Researcher: The target is a phosphopantetheine-binding protein from Actinomycetes.

Target sequence: MTAFEAVRSSLLEVVPEVDPAQVVPGRALAELGCTSIDRAEIVMLAMERLGLDVPVAEFGGLDDIDAIVGLLARHG

Starting nanobody: QLQLVESGGGLVQAGGSLRLSCTASGSMYRAGWFRQGPGKEREFVAVIRWGDGKAYYVDSVKGRFTISRDNAKNTLYLQMNSLKSEDTAVYYCAAERGREVGVEYWGKGTRVTVSS

In silico complex, binder last:
């Protein structure tokens, strides 16, 4: 499972109302209607699916799918 | 509209415990705790999934903090054990009322000060 696949699947599980076609690299989570609670859950679920234990503080300031995916990929 | 009121903060010695409460004016769908320490950005502490009750925690509090909720009382809890000075912060409750995309509510916060 790639980091992108993990983030995308986690996002769609946490916020199933999001149009799957809108979940593309470069898209901000806020643009998709993700709240602060959603963002935290998406990141945690994606890490669980990848078997990663990245300190949550490292995701601070990462607002779009590319940035989150990039961080996860560097640890995976 | 959802109103959230935090309580249970205070001054406590390192190694001590506190239990924070967040009482909502109605049902909460998803809920979590965030905190803001002096001179820092607000950070995630814990979130609890609706349905199965699975909890996620920031690394620095794993094993020490426990999030839980009582749906009959519309109340979210954070049990904080083995407190450290770095846990000093204003703690905020956040919640979603329902499946409202992009809508979340915040309390005014409750202050926790951990002294040596």
């Amino acid at each position: 499972m790639t980091a992108f696949e993990a983030v995308r699947s986690s996002l769609l599980e946490v916020v199933p109302e999001v149009d799957p076609a809108q979940v593309v690299p470069g898209r901000a989570l806020a643009e998709l209607g993700c709240t602060s609670i959603d963002r935290a859950e998406i990141v945690m679920l994606a890490m669980e699916r990848l078997g990663l234990d990245v300190p949550v503080a490292e995701f601070g300031g990462l607002d779009d799918i590319d940035a989150i995916v990039g961080l996860l990929a560097r640890h995976g | 509209q959802l109103q959230l009121v935090e309580s249970g903060g205070g001054l406590v010695q390192a190694g001590g415990s506190l239990r924070l409460s967040c009482t909502a004016s109605g049902s909460m769908y998803r809920a979590g705790w965030f905190r803001q320490g002096p001179g820092k950005e607000r950070e995630f502490v814990a979130v609890i999934r609706w349905g199965d009750g699975k909890a996620y925690y920031v690394d620095s509090v794993k094993g020490r903090f426990t999030i839980s909720r009582d749906n009959a009382k519309n109340t979210l809890y954070l049990q904080m054990n083995s407190l450290k000075s770095e846990d000093t912060a204003v703690y905020y409750c956040a919640a979603e009322r329902g499946r409202e995309v992009g809508v979340e509510y915040w309390g005014k916060g409750t202050r926790v000060t951990v002294s040596s």

Modeller: Every structure and binding outcome here is predicted, and none is measured.

Researcher: Numbering sequentially along each chain, binder Lys54 forms a salt bridge with target Glu48. What does Lys54Leu do to target engagement?

Modeller: It probably weakens it, so the starting design remains the current lead. No reliable bound pose emerges. Leucine cannot pair with a carboxylate, which suggests the charge matters here.

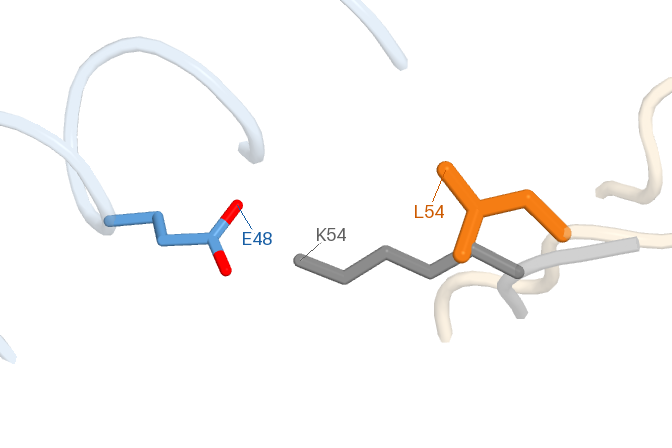
Lys54Leu beside target Glu48, with the old side chain gray, the new one orange and the target blue. Throughout, dashed lines are the polar contacts of just the one model drawn; only those that persist from model to model count as bonds in the text.

Researcher: Binder Val103 only grazes target Thr35. What is the expected effect of Val103Lys?

Modeller: Essentially none, so it is not kept. Lysine also just grazes Thr35, apparently adding nothing useful, while binder Phe44 loses its contact with target Met44.

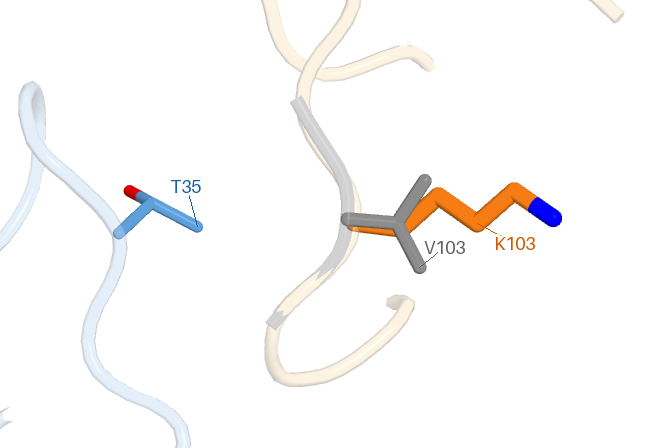
Val103Lys beside target Thr35.

Researcher: Binder Ala95 lightly brushes target Ile37. Does Ala95Pro make a better binder?

Modeller: No, it is predicted to make a worse one, and alanine stays. The binding pose becomes uncertain. Proline restricts the backbone and removes an amide hydrogen, so it may distort the strand entering the third binding loop.

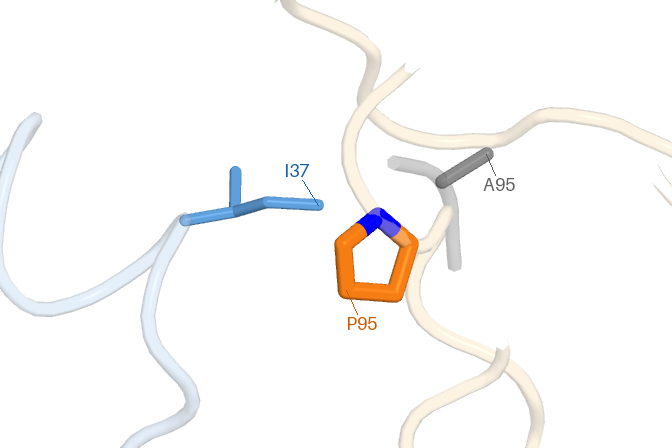
Ala95Pro laid onto the earlier design's pose, near target Ile37.

Researcher: Binder Glu96 hydrogen-bonds to target Thr35 and sits near target Asp38, another negative charge. How is binding affected by Glu96His?

Modeller: Positively, in the prediction, and this becomes the current lead. Histidine keeps the hydrogen bond and also rests against Thr35. Binder Val47 now meets target Glu41, and binder Glu104 adds contacts with target Thr35 and Ile37, although binder Arg49 lets go of Glu41. The likely benefit is removing repulsion while preserving a polar contact.

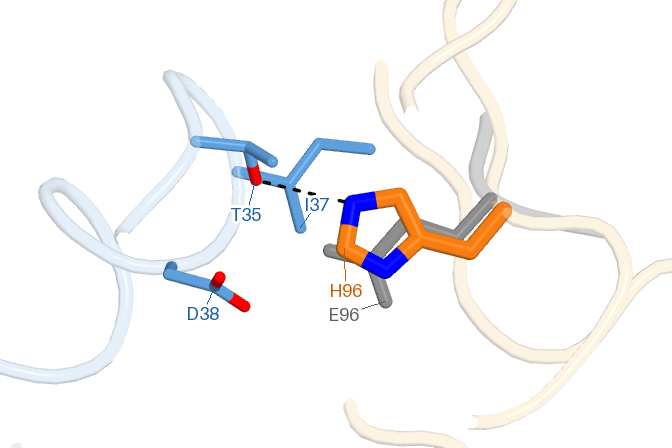
Glu96His with target Thr35, Ile37 and Asp38.

Researcher: The next step combines Tyr29Gly, Arg30Ala and Trp50Arg. Of the old residues, only Arg30 holds steady contacts: it lies against target Val14, hydrogen-bonds to its backbone, and forms salt bridges with target Asp38 and Glu41. Which way does affinity shift?

Modeller: Predicted affinity rises, and all three replacements join the current lead. Ala30 skims target Ile37 and Glu41, and Arg50 just reaches target Glu17. Binder Arg49 regains its bridge to Glu41 and binder His96 settles against Ile37, while binder Val101 and Glu104 shed some contacts. A smaller residue at 30 may give its neighbours room, but no single replacement can take the credit.

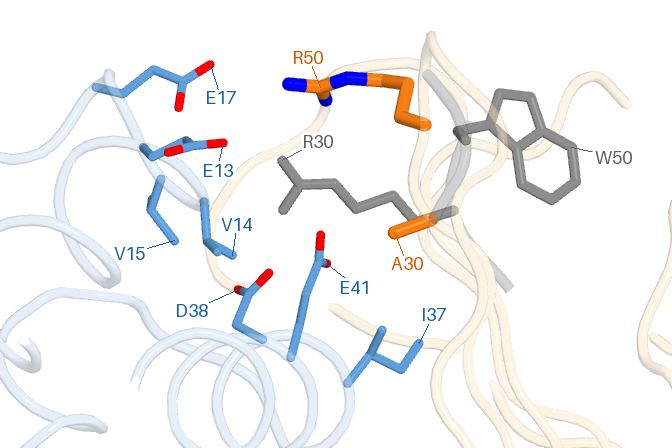
Arg30Ala and Trp50Arg with target residues including Val14, Glu17, Ile37, Asp38 and Glu41.

Researcher: Binder Tyr56 lies against target Met44 and Leu45 and hydrogen-bonds to target Glu48. What does Tyr56Phe mean for engagement?

Modeller: The prediction is stronger engagement, so Phe56 is carried forward. The ring keeps both hydrophobic contacts and gives up the hydrogen bond. Perhaps that bond does not repay the cost of stripping water from the hydroxyl.

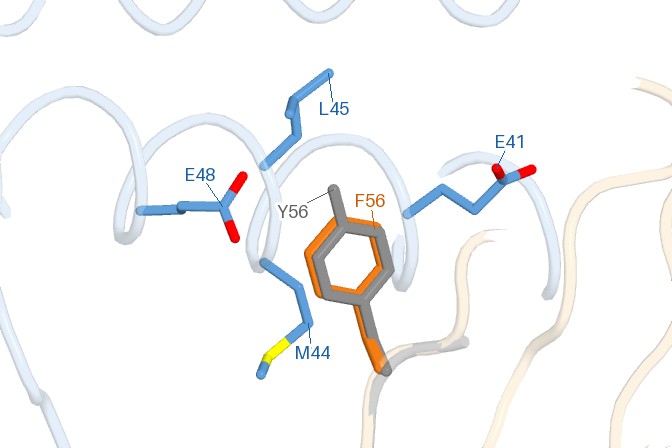
Tyr56Phe with target Glu41, Met44, Leu45 and Glu48.

Researcher: Binder Ala30 skims target Ile37 and Glu41, binder Phe56 covers target Met44 and Leu45, and binder Val101 meets target Glu17. What should I expect from Ala30Val, Phe56Pro and Val101Ile together?

Modeller: Binding is expected to diminish greatly, and none is kept. Val30 presses on Ile37 and Ile101 still meets Glu17, but Pro56 reaches only Met44. Losing the ring and constraining the backbone could be responsible, though this step cannot separate the replacements.

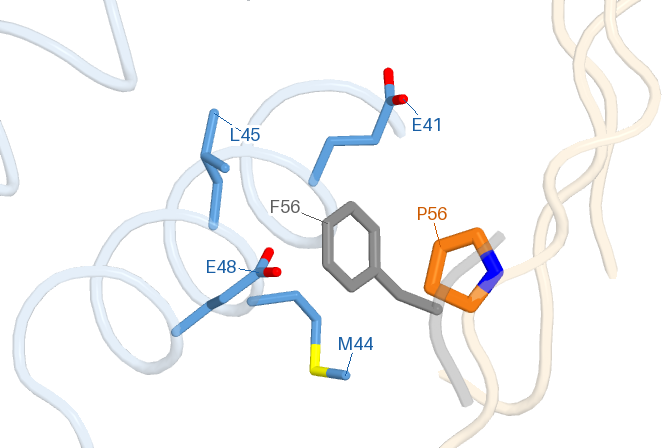
Phe56Pro with target Glu41, Met44, Leu45 and Glu48.

Researcher: Binder Ala94 sits against target Ile37. Does Ala94Trp improve the binder?

Modeller: No, it is predicted to be far worse, so alanine stays. Tryptophan contacts target Ser36 and Ile37 and hydrogen-bonds to Ser36, but binder Phe34 loses its hold on both. The bulky ring probably crowds a space that is already well filled.

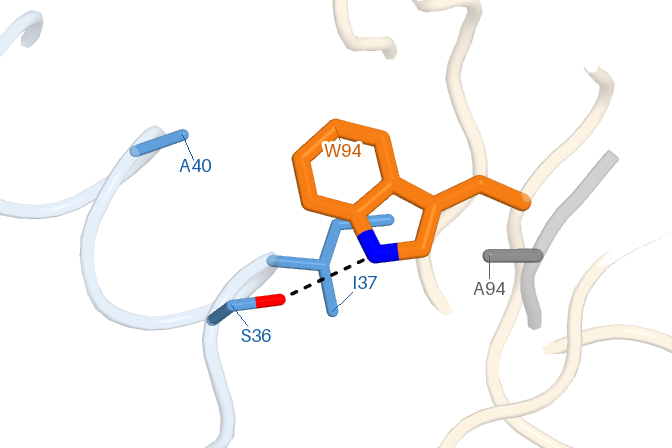
Ala94Trp with target Ser36, Ile37 and Ala40.

Researcher: Binder Arg49 forms salt bridges with target Glu13 and Glu41. How does Arg49Ser affect binding?

Modeller: Hardly at all, as modelled, and the current lead keeps arginine. Serine loses the bridges but hydrogen-bonds to Glu41, so a small polar partner may be enough.

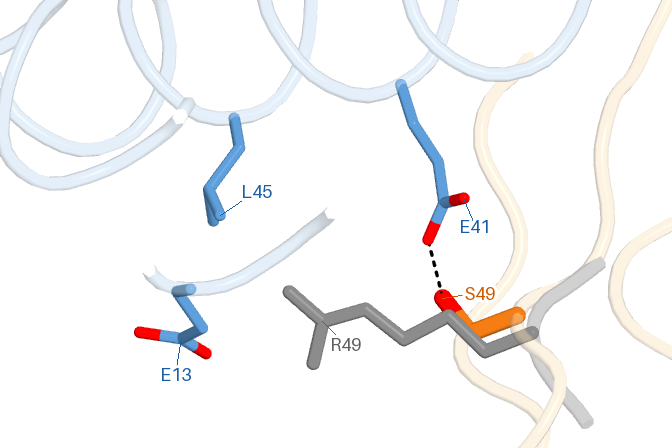
Arg49Ser with target Glu13, Glu41 and Leu45.

Researcher: Binder Arg49 pairs with those glutamates, binder Phe56 covers target Met44 and Leu45, and binder Val103 grazes target Thr35. Which way do Arg49Ile, Phe56Leu and Val103Ile move affinity?

Modeller: Sharply downward in the prediction, so the set is dropped. Ile49 lies against target Glu41 without pairing with its charge, Leu56 loses Leu45, and Ile103 still grazes Thr35. Nearby packing rearranges, with binder Phe44 moving from Met44 to target Val56. The changes at 49 and 56 are plausible causes, but neither is isolated.

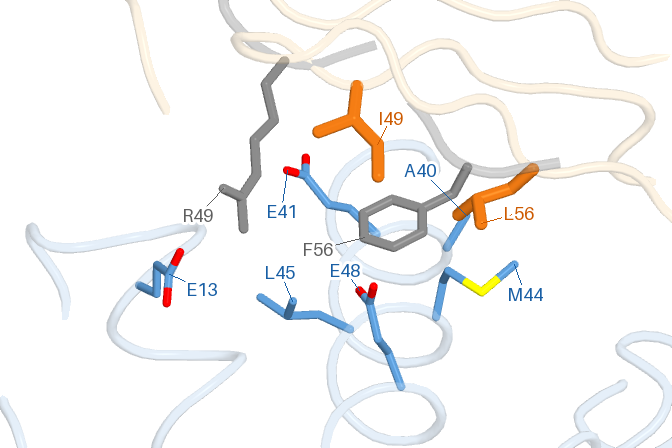
Phe56Leu and Arg49Ile with target residues including Glu13, Glu41, Met44 and Leu45.

Researcher: Binder Val47 rests on target Glu41. What is the consequence of Val47Ile for engagement?

Modeller: It is predicted to weaken, and valine stays. Isoleucine touches target Ala40 as well as Glu41, and binder Phe44 gains target Val56. These added contacts do not explain the decline.

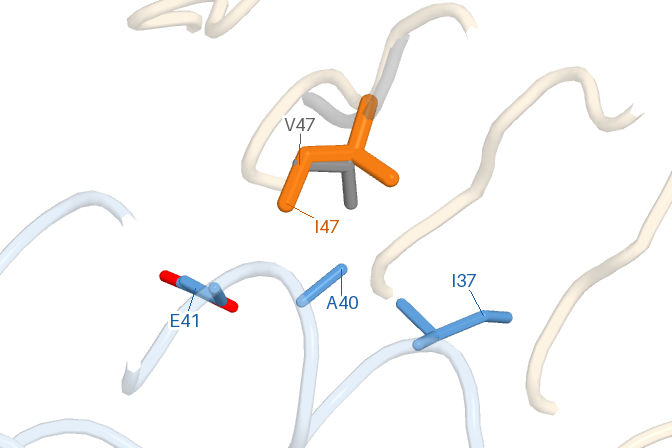
Val47Ile with target Ile37, Ala40 and Glu41.

Researcher: Binder His96 hydrogen-bonds to target Thr35 and nestles against it and target Ile37. What is the expected effect of His96Gln?

Modeller: It is expected to diminish binding, so histidine stays. Glutamine hydrogen-bonds to Thr35 and target Asp38 but loses the packing. That suggests histidine contributes through its ring, beyond simply lacking glutamate's negative charge.

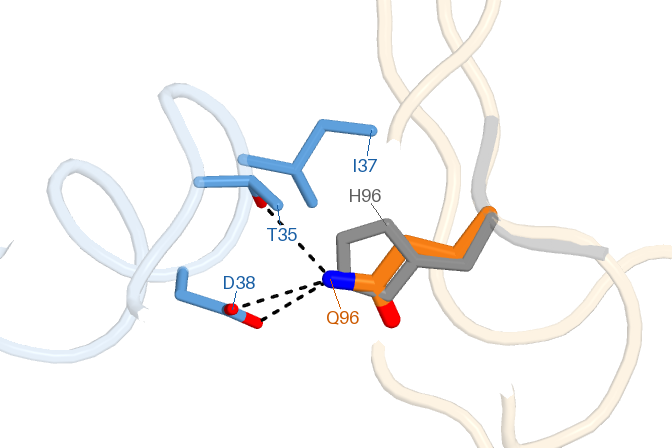
His96Gln with target Thr35, Ile37 and Asp38.

Researcher: Binder Ala30 brushes target Ile37 and Glu41, binder Phe56 rests on target Met44 and Leu45, and binder Val103 skims target Thr35. Do Ala30Arg, Phe56Tyr and Val103Tyr make a better binder?

Modeller: No, a far worse one by prediction, and the current lead stands. There is no dependable pose to inspect. The replacements at 30 and 56 reverse changes from favorable steps, which may contribute, while the role of Tyr103 is unknown.

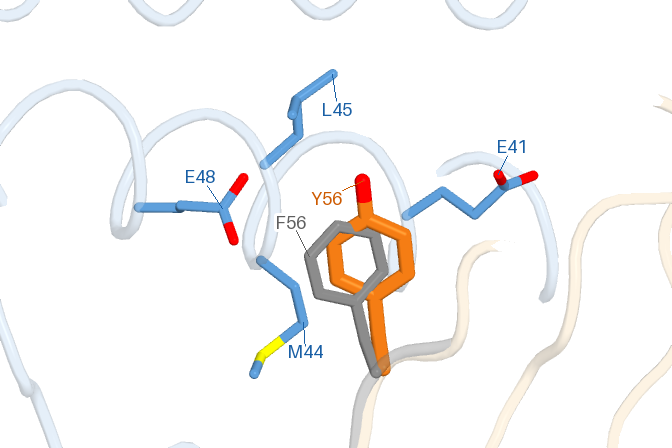
Phe56Tyr laid onto the earlier design's pose, with target Glu41, Met44, Leu45 and Glu48.

Researcher: With binder Arg49 bridging target Glu13 and Glu41, how is binding affected by Arg49Leu alone?

Modeller: Very negatively, as modelled, so arginine stays. The variant cannot be placed with confidence. Since serine is tolerated, losing the positive charge is unlikely to be the whole cause. Leucine may shield Glu41 from water while offering no hydrogen bond in return.

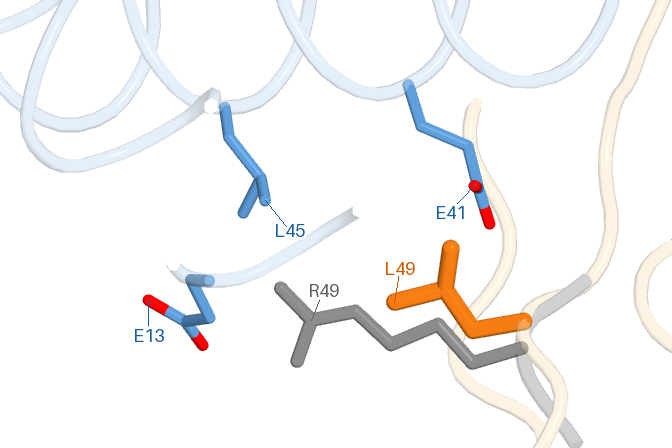
Arg49Leu with target Glu13, Glu41 and Leu45.

Researcher: Binder Ala30 makes only glancing contact with target Ile37 and Glu41. In which direction does Ala30Tyr shift affinity?

Modeller: Predicted affinity drops steeply, and alanine is retained. No convincing bound arrangement appears. The site may simply lack room for a large, rigid ring.

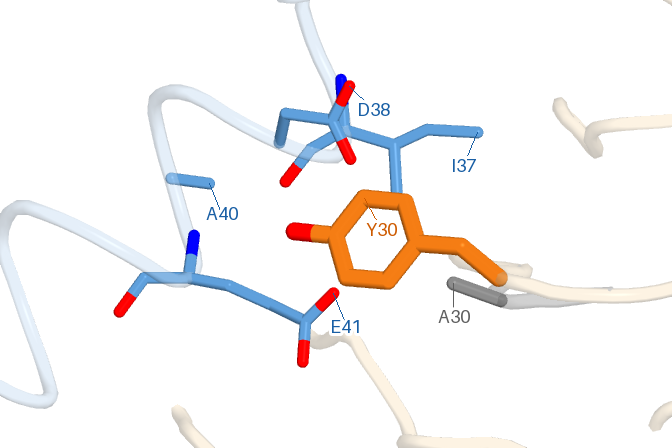
Ala30Tyr laid onto the earlier design's pose, with target Ile37, Asp38, Ala40 and Glu41.

Researcher: Binder Ala30 has those glancing contacts, binder Phe56 covers target Met44 and Leu45, and binder His96 holds target Thr35 and Ile37. What do Ala30Arg, Phe56Tyr and His96Glu do to engagement?

Modeller: They are predicted to weaken it greatly, and none is adopted. Arg30 bonds to the backbone of target Val14, leans on Ile37 and pairs with target Asp38. Tyr56 regains its bond to target Glu48 but loses Leu45. Glu96 bonds to Thr35, again placing negative charge near Asp38. The restored polar contacts apparently fail to offset the repulsion and altered packing, though the individual costs are unresolved.

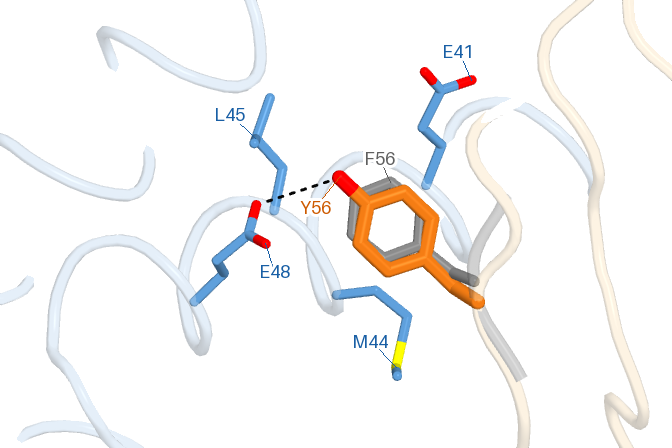
Phe56Tyr with target Glu41, Met44, Leu45 and Glu48.

Researcher: Binder Glu104 lies against target Thr35 and Ser36, hydrogen-bonding to the Ser36 side chain and the target backbone at Ser36 and Ile37. Binder Arg49 and Phe56 hold their salt bridges and hydrophobic patch. What is expected from Arg49Tyr, Phe56Val and Glu104Val?

Modeller: Binding is expected to fall sharply, leaving the current lead unchanged. No trustworthy pose emerges. Valine cannot reproduce the side-chain hydrogen bonds of Glu104, but all three replacements disturb interface positions, so any could contribute.

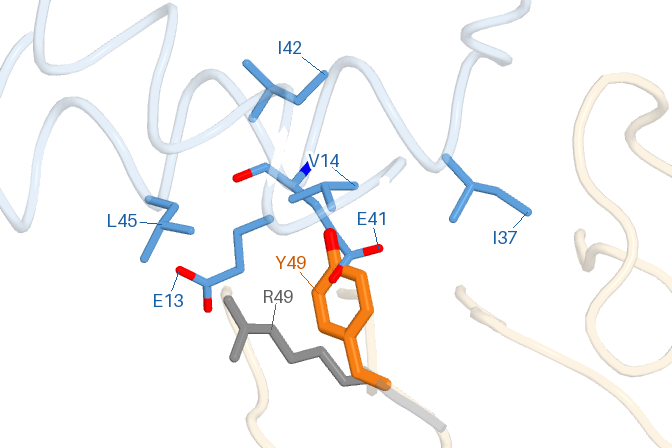
Arg49Tyr laid onto the earlier design's pose, with target residues including Glu13, Val14, Glu41 and Leu45.

Researcher: Which design comes out best overall?

Modeller: The one carrying Tyr29Gly, Arg30Ala, Trp50Arg, Tyr56Phe and Glu96His. It is predicted to be far better than the start, with a confidently modelled interface.

Final sequence: QLQLVESGGGLVQAGGSLRLSCTASGSMGAAGWFRQGPGKEREFVAVIRRGDGKAFYVDSVKGRFTISRDNAKNTLYLQMNSLKSEDTAVYYCAAHRGREVGVEYWGKGTRVTVSS

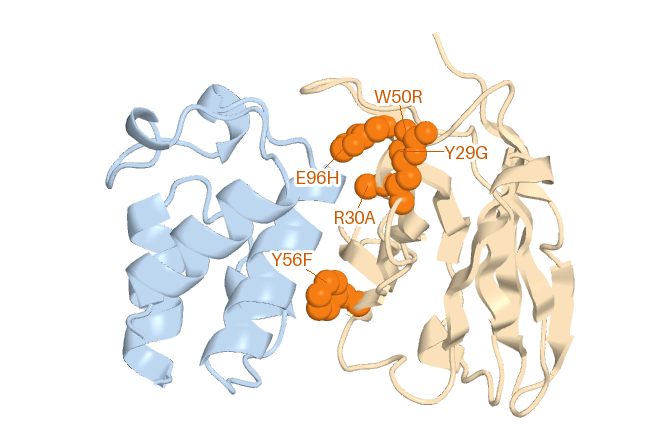
The final complex, with the target pale blue, the binder pale orange and the side chains that differ from the start as orange spheres.

Researcher: What does this target want from a binder?

Modeller: The predictions favor snug packing and polar partners for its acidic residues. Around target Thr35, Ser36 and Ile37, that means the binder's aromatic Phe34, a small Ala94, and His96, which both packs and hydrogen-bonds. Binder Glu104 adds hydrogen bonds there, and binder Gly102 pairs its backbone with that of target Gly33, though neither is tested alone.

Further along the target helix, they favor binder Phe56 over target Met44 and Leu45, with binder Phe44 and Val47 packed nearby. Binder Lys54 supplies a positive partner for target Glu48. Binder position 49 accepts arginine or serine, both able to hydrogen-bond to target Glu41. Alanine appears to suit binder position 30, although its benefit is seen only alongside other replacements.

On the binder, the predictions argue against negative charge at 96, large rings at 30 or 94, proline at 95, leucine at 49 or 54, and even the modest enlargement to isoleucine at 47. An extra contact or hydrogen bond does not by itself improve predicted binding.